Scientist: The target is a DUF982 domain-containing protein from Rhodospirillales: MTDPRFFEADQPIADAIACRDAVQRCYSGLCRCGQPERYALEAAVTVYRYHHPETPPAQAETIVSHWVAGPVRH

The starting design is an 86-residue minibinder: MSTIAERIAFLAQRLLERGGDDELIIAAAMFRTVLRYAKDNPELFTEEQKEALIKLAEKLFEKYDEEDRERLLSIVKDPFEELLKQ

A model of the two together, with the target as the first chain:
Amino acid sequence: MTDPRFFEADQPIADAIACRDAVQRCYSGLCRCGQPERYALEAAVTVYRYHHPETPPAQAETIVSHWVAGPVRH
Amino acid sequence: MSTIAERIAFLAQRLLERGGDDELIIAAAMFRTVLRYAKDNPELFTEEQKEALIKLAEKLFEKYDEEDRERLLSIVKDPFEELLKQ
């Protein structure tokens, strides 16, 4: 069932949610381990860039910074 | 200082053991970032520790097919500079 390229793309909305979730999990996990925030951000951007290789790196950094800047779920 | 890298490597290993698609990407990104941290802070890591991190990533990715494994290892080993050239 799972696509060897990670997961099915037949649910684009679920795919977008999974990307943000993976980005946030990566960032918070690294921060919990004591990693300085800039390195945790780099890793989170790498996760984002993997899902969206078409996005320019500066834009990816901006998006990810917004997603991990704290509790934004308001 | 090796404690931070050990915590991250342990977390990445646990993610890979769960085997989900997102966990794989997160683990690769974590290994990449630890290697970048070690490059920037050479006094905190021995060369043996850096090599061990790379070998652990290679071993943990062995279960994936050749195409997926090479893509993930390129994430781990590629310089962070691609993202910074902009």

How does it sit?

Colleague: Its second helix lies across the target, with I26 and M30 against target C26 and its neighbours, and R36 paired with target E42. Helix 1 covers target C33, and helix 4 reaches target Y50. All structures and binding changes here are computed, not measured.

Scientist: The first step is D21E+F80L, at binder positions with no steady target contact. How does it alter the interaction?

Colleague: The predicted interaction is essentially unaltered. E21 only grazes target Y50 and L80 makes no lasting contact, so the starting design stays.

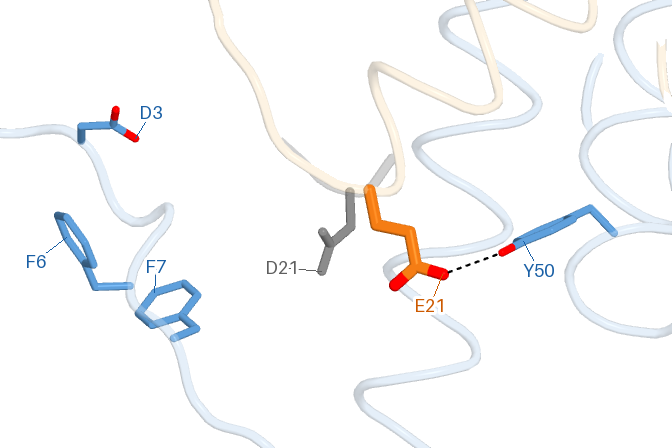
D21E near target F6 and Y50, with the old side chain gray, the new one orange and target residues blue. The close-ups each come from a single predicted structure, whose polar contacts are dashed; the text goes by what most predictions agree on, which may be fewer bonds.

Scientist: Binder D40 rests against target Y39 and hydrogen-bonds to it. What does D40V do to binding strength?

Colleague: Predicted strength is about the same. Valine loses Y39, and binder R32 loses its salt bridge to target E42, suggesting that neither link is essential.

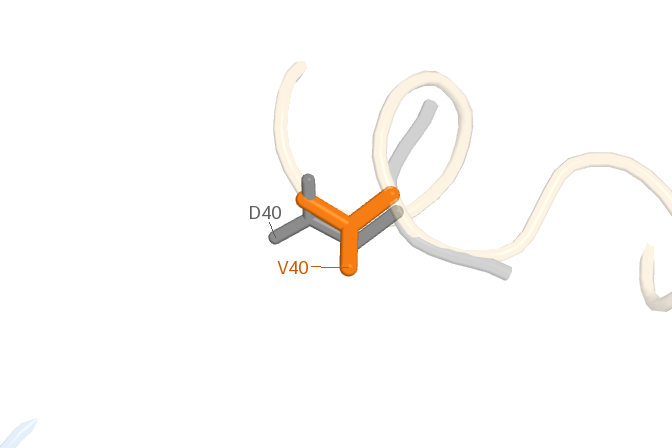
D40V, with the old binder laid onto the new pose.

Scientist: Binder R7 touches target C33 and hydrogen-bonds to its backbone. Which binds more tightly, R7F or the starting design?

Colleague: The starting design, by prediction. Phenylalanine still touches C33 but cannot make the hydrogen bond. A rigid, uncharged ring may suit this spot poorly.

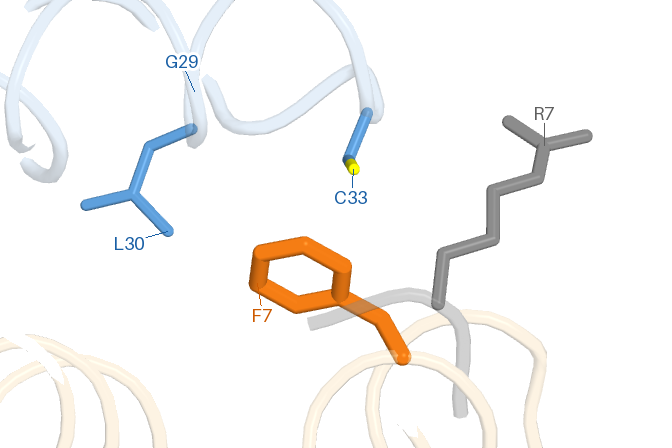
R7F beside target G29, L30 and C33.

Scientist: Binder A29 sits against target A43 and T46, while R71 touches and hydrogen-bonds to target Y50. How does A29E+R71V change the interaction?

Colleague: It is predicted to weaken. E29 meets target T46 and V47, V71 loses contact, and binder R32 loses its salt bridge. Crowding a charge into alanine's space may be costly, but either mutation could be responsible.

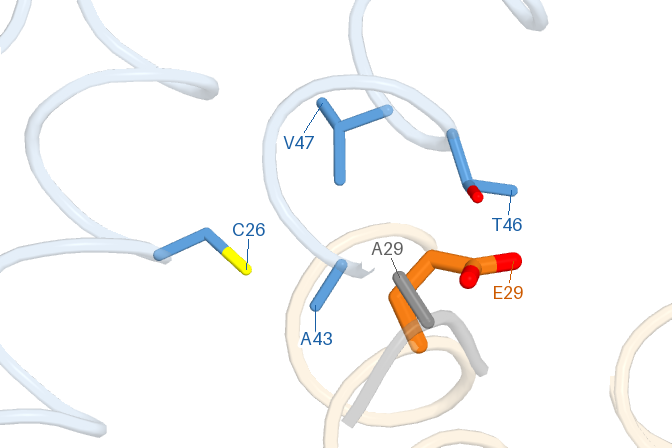
A29E among target C26, A43, T46 and V47.

Scientist: Binder L11 lies on target G29 and C33, and loop residue N41 brushes target Y39. What is the impact of L11Q+N41Q?

Colleague: Computed binding strength hardly moves. Q11 only skims C33, and both Q41 and binder D40 lose Y39. The contacts don't explain why this costs so little.

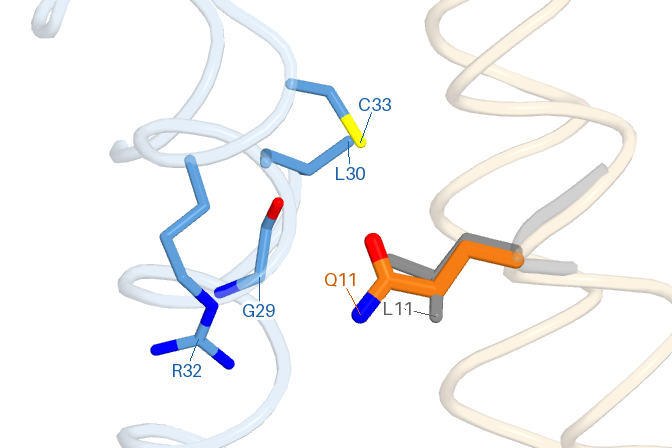
L11Q near target G29, L30, R32 and C33.

Scientist: R7K+R71K replaces the arginines bonded to target C33 and Y50. Does it or the starting design bind more tightly?

Colleague: Neither; they look equivalent in the predictions. Both hydrogen bonds go, though K7 still rests on C33, K71 grazes Y50, and binder D22 gains a bond to target H51. Lysine's charge and flexibility may supply what phenylalanine lacks at position 7.

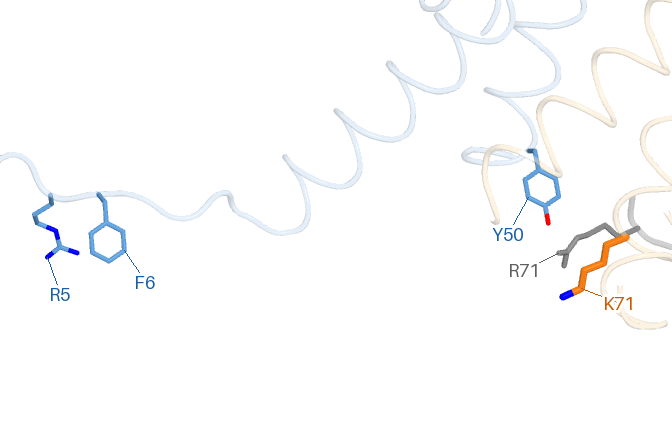
R71K near target R5, F6 and Y50.

Scientist: Binder I26 nestles against target A22, R25 and C26, and R36 forms a salt bridge with target E42. How does I26F+R36F affect the interaction?

Colleague: The predicted interaction is greatly diminished. No reliable binding pose emerges, so there are no new contacts to interpret. The ring may be too bulky for position 26, though the two mutations aren't separated.

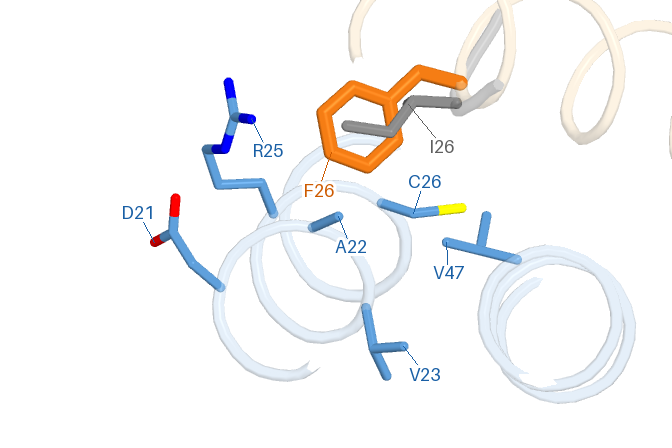
I26F with target A22, R25 and C26.

Scientist: D21H+F80H returns to two binder positions without steady contacts. What happens to binding strength?

Colleague: It is expected to stay about level. H21 brushes target Y50, H80 stays clear, and binder L84 gains contact with target R38 and E42. These peripheral touches apparently add little, and the starting design remains the best design so far.

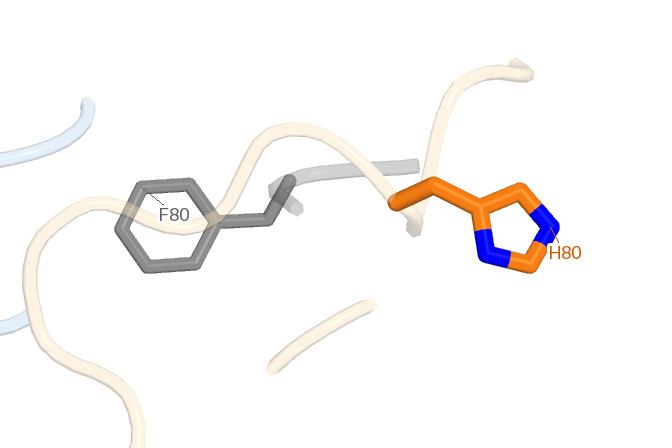
F80H, with the old binder overlaid on the new pose.

Scientist: In helix 2, T33 touches target Y39 and A43 and bonds to the A43 backbone, while V34 has no steady partner. Which binds more tightly, T33S+V34I or the starting design?

Colleague: The variant is predicted to, so both mutations carry forward. S33 hydrogen-bonds to target Q35 through both backbone and side chain, and also to the Y39 backbone. I34 just reaches Q35. The smaller serine may settle into a better bonding position, although isoleucine could contribute.

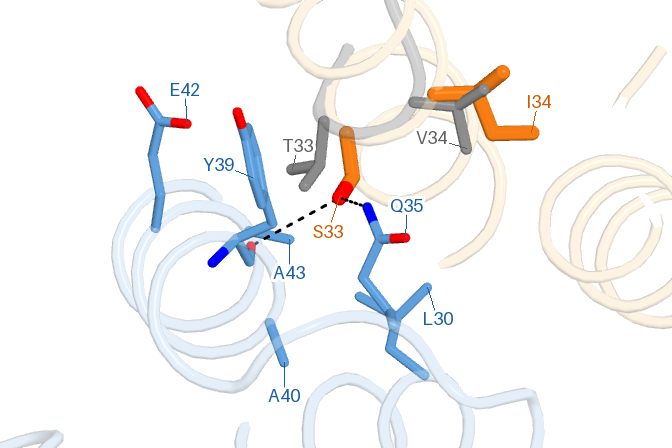
T33S+V34I near target Q35, Y39 and A43.

Scientist: Binder I8 fits against target L30, C33 and Q35, while R36 now touches target Y39 as well as pairing with E42. How does I8W+R36N alter the interaction?

Colleague: The modelled interaction is diminished. W8 keeps only Q35, adding a hydrogen bond, and N36 keeps only Y39. The new bond probably cannot repay the lost nonpolar packing or the missing salt bridge.

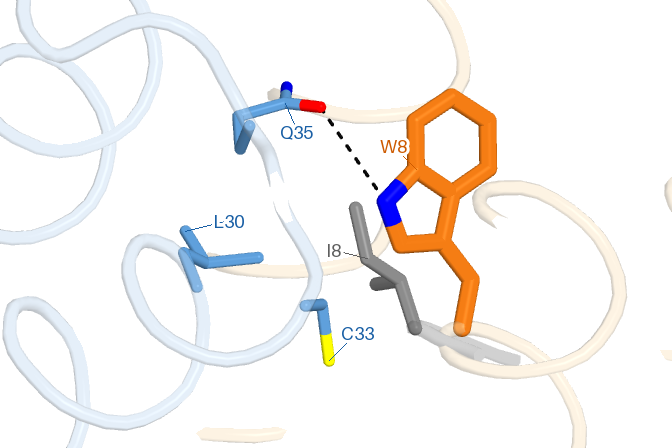
I8W beside target L30, C33 and Q35.

Scientist: In the best design so far, binder loop residue D68 hydrogen-bonds to target Y50. What does D68G do to binding strength?

Colleague: Predicted strength increases, and G68 is kept. Glycine has no steady target contact, and binder L11 loses target C33, so contacts don't explain the gain. Perhaps the loop benefits from extra backbone freedom or from shedding a charge.

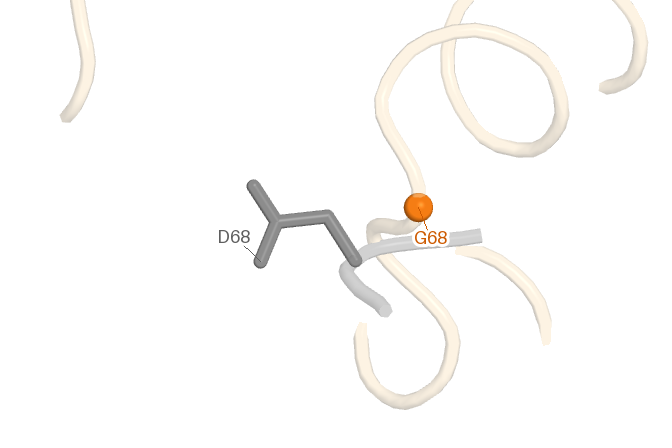
D68G, with the old binder superimposed on the new pose.

Scientist: Binder I26 contacts target A22, R25 and C26, and M30 covers target C26, G29 and L30. Which holds more tightly, I26Y+M30L or the best design so far?

Colleague: The best design so far, by a wide predicted margin. Y26 retains only C26, the new leucine touches only target L30, and binder E23 loses its salt bridge to target R25. Both pairs with a ring at 26 fare badly, which suggests limited room there, though neither isolates it.

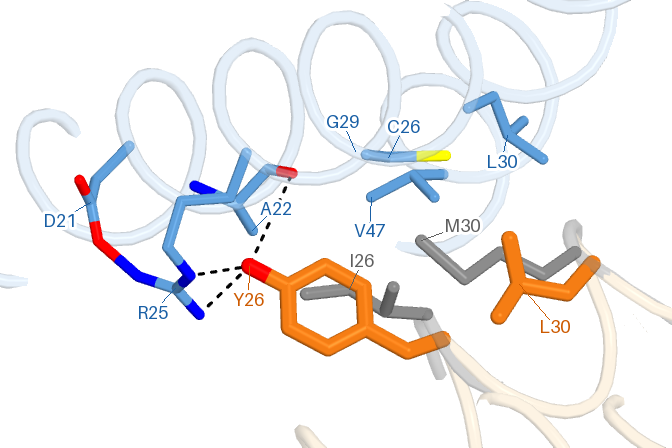
I26Y+M30L against target A22, R25, C26, G29 and L30.

Scientist: R7K+E62K changes the arginine bonded to target C33 and a helix 3 residue with no steady contact. How does the interaction respond?

Colleague: It is computed to be much the same, so neither is kept. K7 leans on C33 and K62 remains off the interface. Again, the arginine's hydrogen bond looks dispensable.

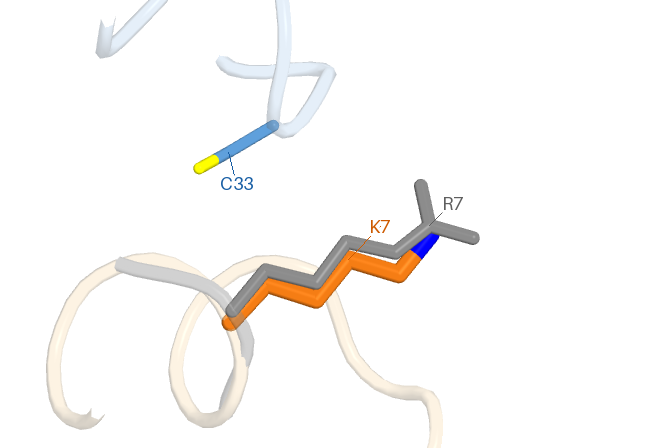
R7K next to target C33.

Scientist: Binder L11 now touches target G29, and L72 in helix 4 touches target Y50. What is the impact of L11E+L72Q?

Colleague: Predicted binding strength decreases, even though E11 forms a salt bridge with the target's R32 and Q72 still meets Y50. Polar groups pay to shed water, which may make them poor replacements for one or both leucines.

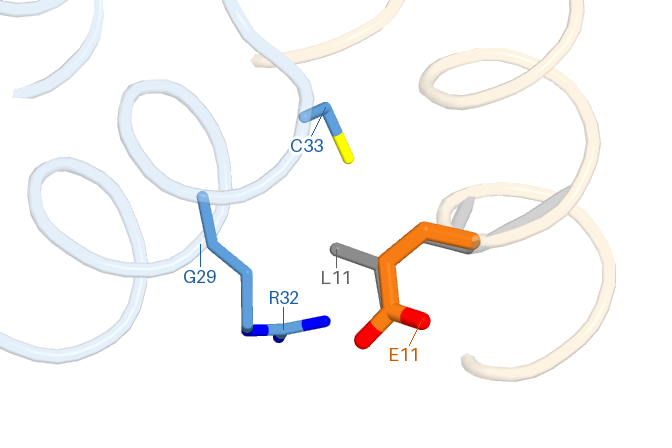
L11E near target G29, R32 and C33.

Scientist: Binder A12 in helix 1 has no steady contact, and D22 in helix 2 rests on target A22. Does A12I+D22N or the best design so far bind more tightly?

Colleague: The variant does in the predictions, and both mutations carry forward. N22 keeps A22 and hydrogen-bonds to target H51 and the A18 backbone. Unlike aspartate, its side chain can donate hydrogen bonds, which plausibly helps. I12 stays off the target but might help indirectly, as binder L11 and I75 regain target C33 and Y50, respectively.

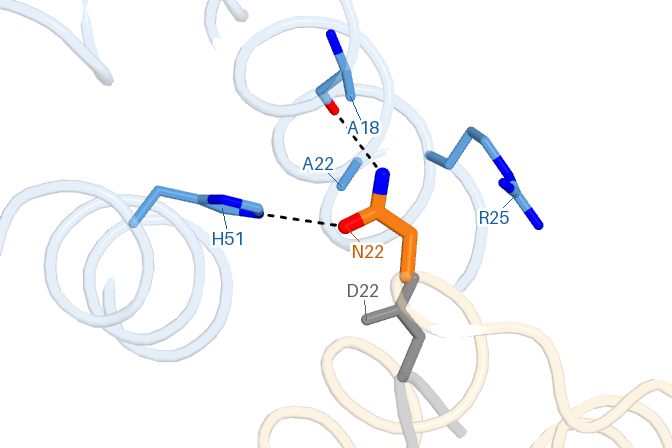
D22N among target A18, A22, R25 and H51.

Scientist: Binder I8 meets target L30, C33 and Q35, and L11 covers target G29 and C33. How does I8L+L11T change the interaction?

Colleague: It is expected to weaken. L8 keeps the same partners, but T11 only skims C33, while binder S33 gains target L30. Glutamine at 11 loses similar contacts without evident cost, so threonine's branched shape or leucine's fit at 8 may be the cause.

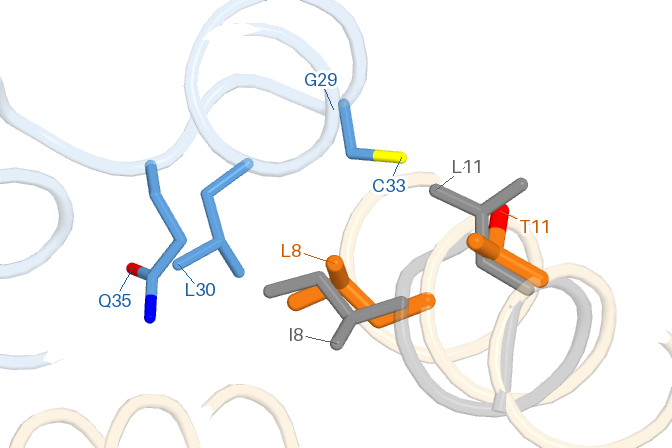
I8L+L11T beside target G29, L30, C33 and Q35.

Scientist: Binder loop residue G20 has no steady contact, while R36 touches target Y39 and pairs with E42. What does G20Y+R36A do to binding strength?

Colleague: Predicted strength is virtually unaffected, and neither is kept. Y20 finds no partner and A36 keeps only Y39. The salt bridge seems optional, which points toward the mutations at 26 and 8 in the earlier losses involving R36.

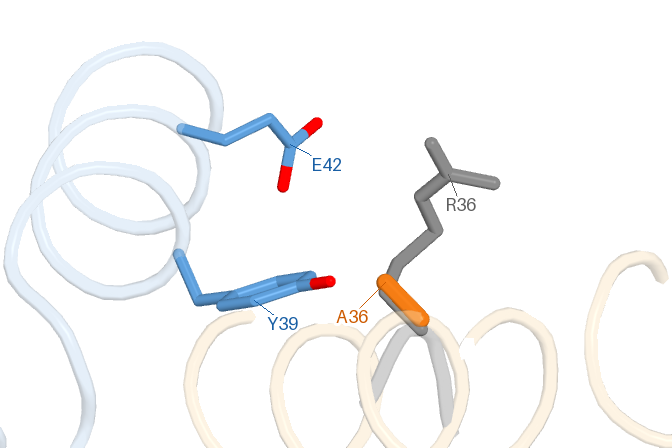
R36A near target Y39 and E42.

Scientist: Which design is best overall?

Colleague: The one carrying A12I+D22N+T33S+V34I+D68G, predicted to bind far better than the start, with a confidently modelled interface: MSTIAERIAFLIQRLLERGGDNELIIAAAMFRSILRYAKDNPELFTEEQKEALIKLAEKLFEKYDEEGRERLLSIVKDPFEELLKQ

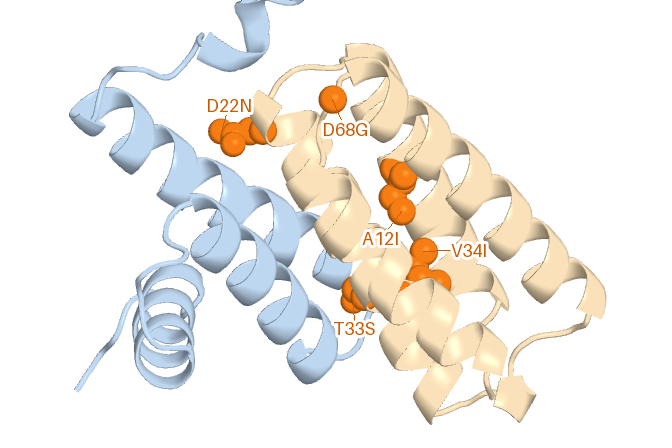
The final complex, with the target pale blue, the binder pale orange and side chains that differ from the start as orange spheres.

Scientist: What does this target want from a binder?

Colleague: The predictions favor a nonpolar, nonaromatic centre, with binder I8, L11, I26 and M30 covering the target from A22 to Q35, and a small A29 against target A43 and T46. Binder I25, L72 and I75 gather around target Y50, and E23 pairs with target R25. They also favor compact, neutral hydrogen-bonding side chains, N22 and S33, each arriving with a partner isoleucine, and glycine at loop position 68.

They disfavor phenylalanine at binder position 7, where arginine or lysine serves. From paired mutations, and so less certainly, they argue against rings at 8 and especially 26, glutamate at 11 or 29, and threonine at 11. Salt bridges to target E42 appear to matter less than a close fit at the centre.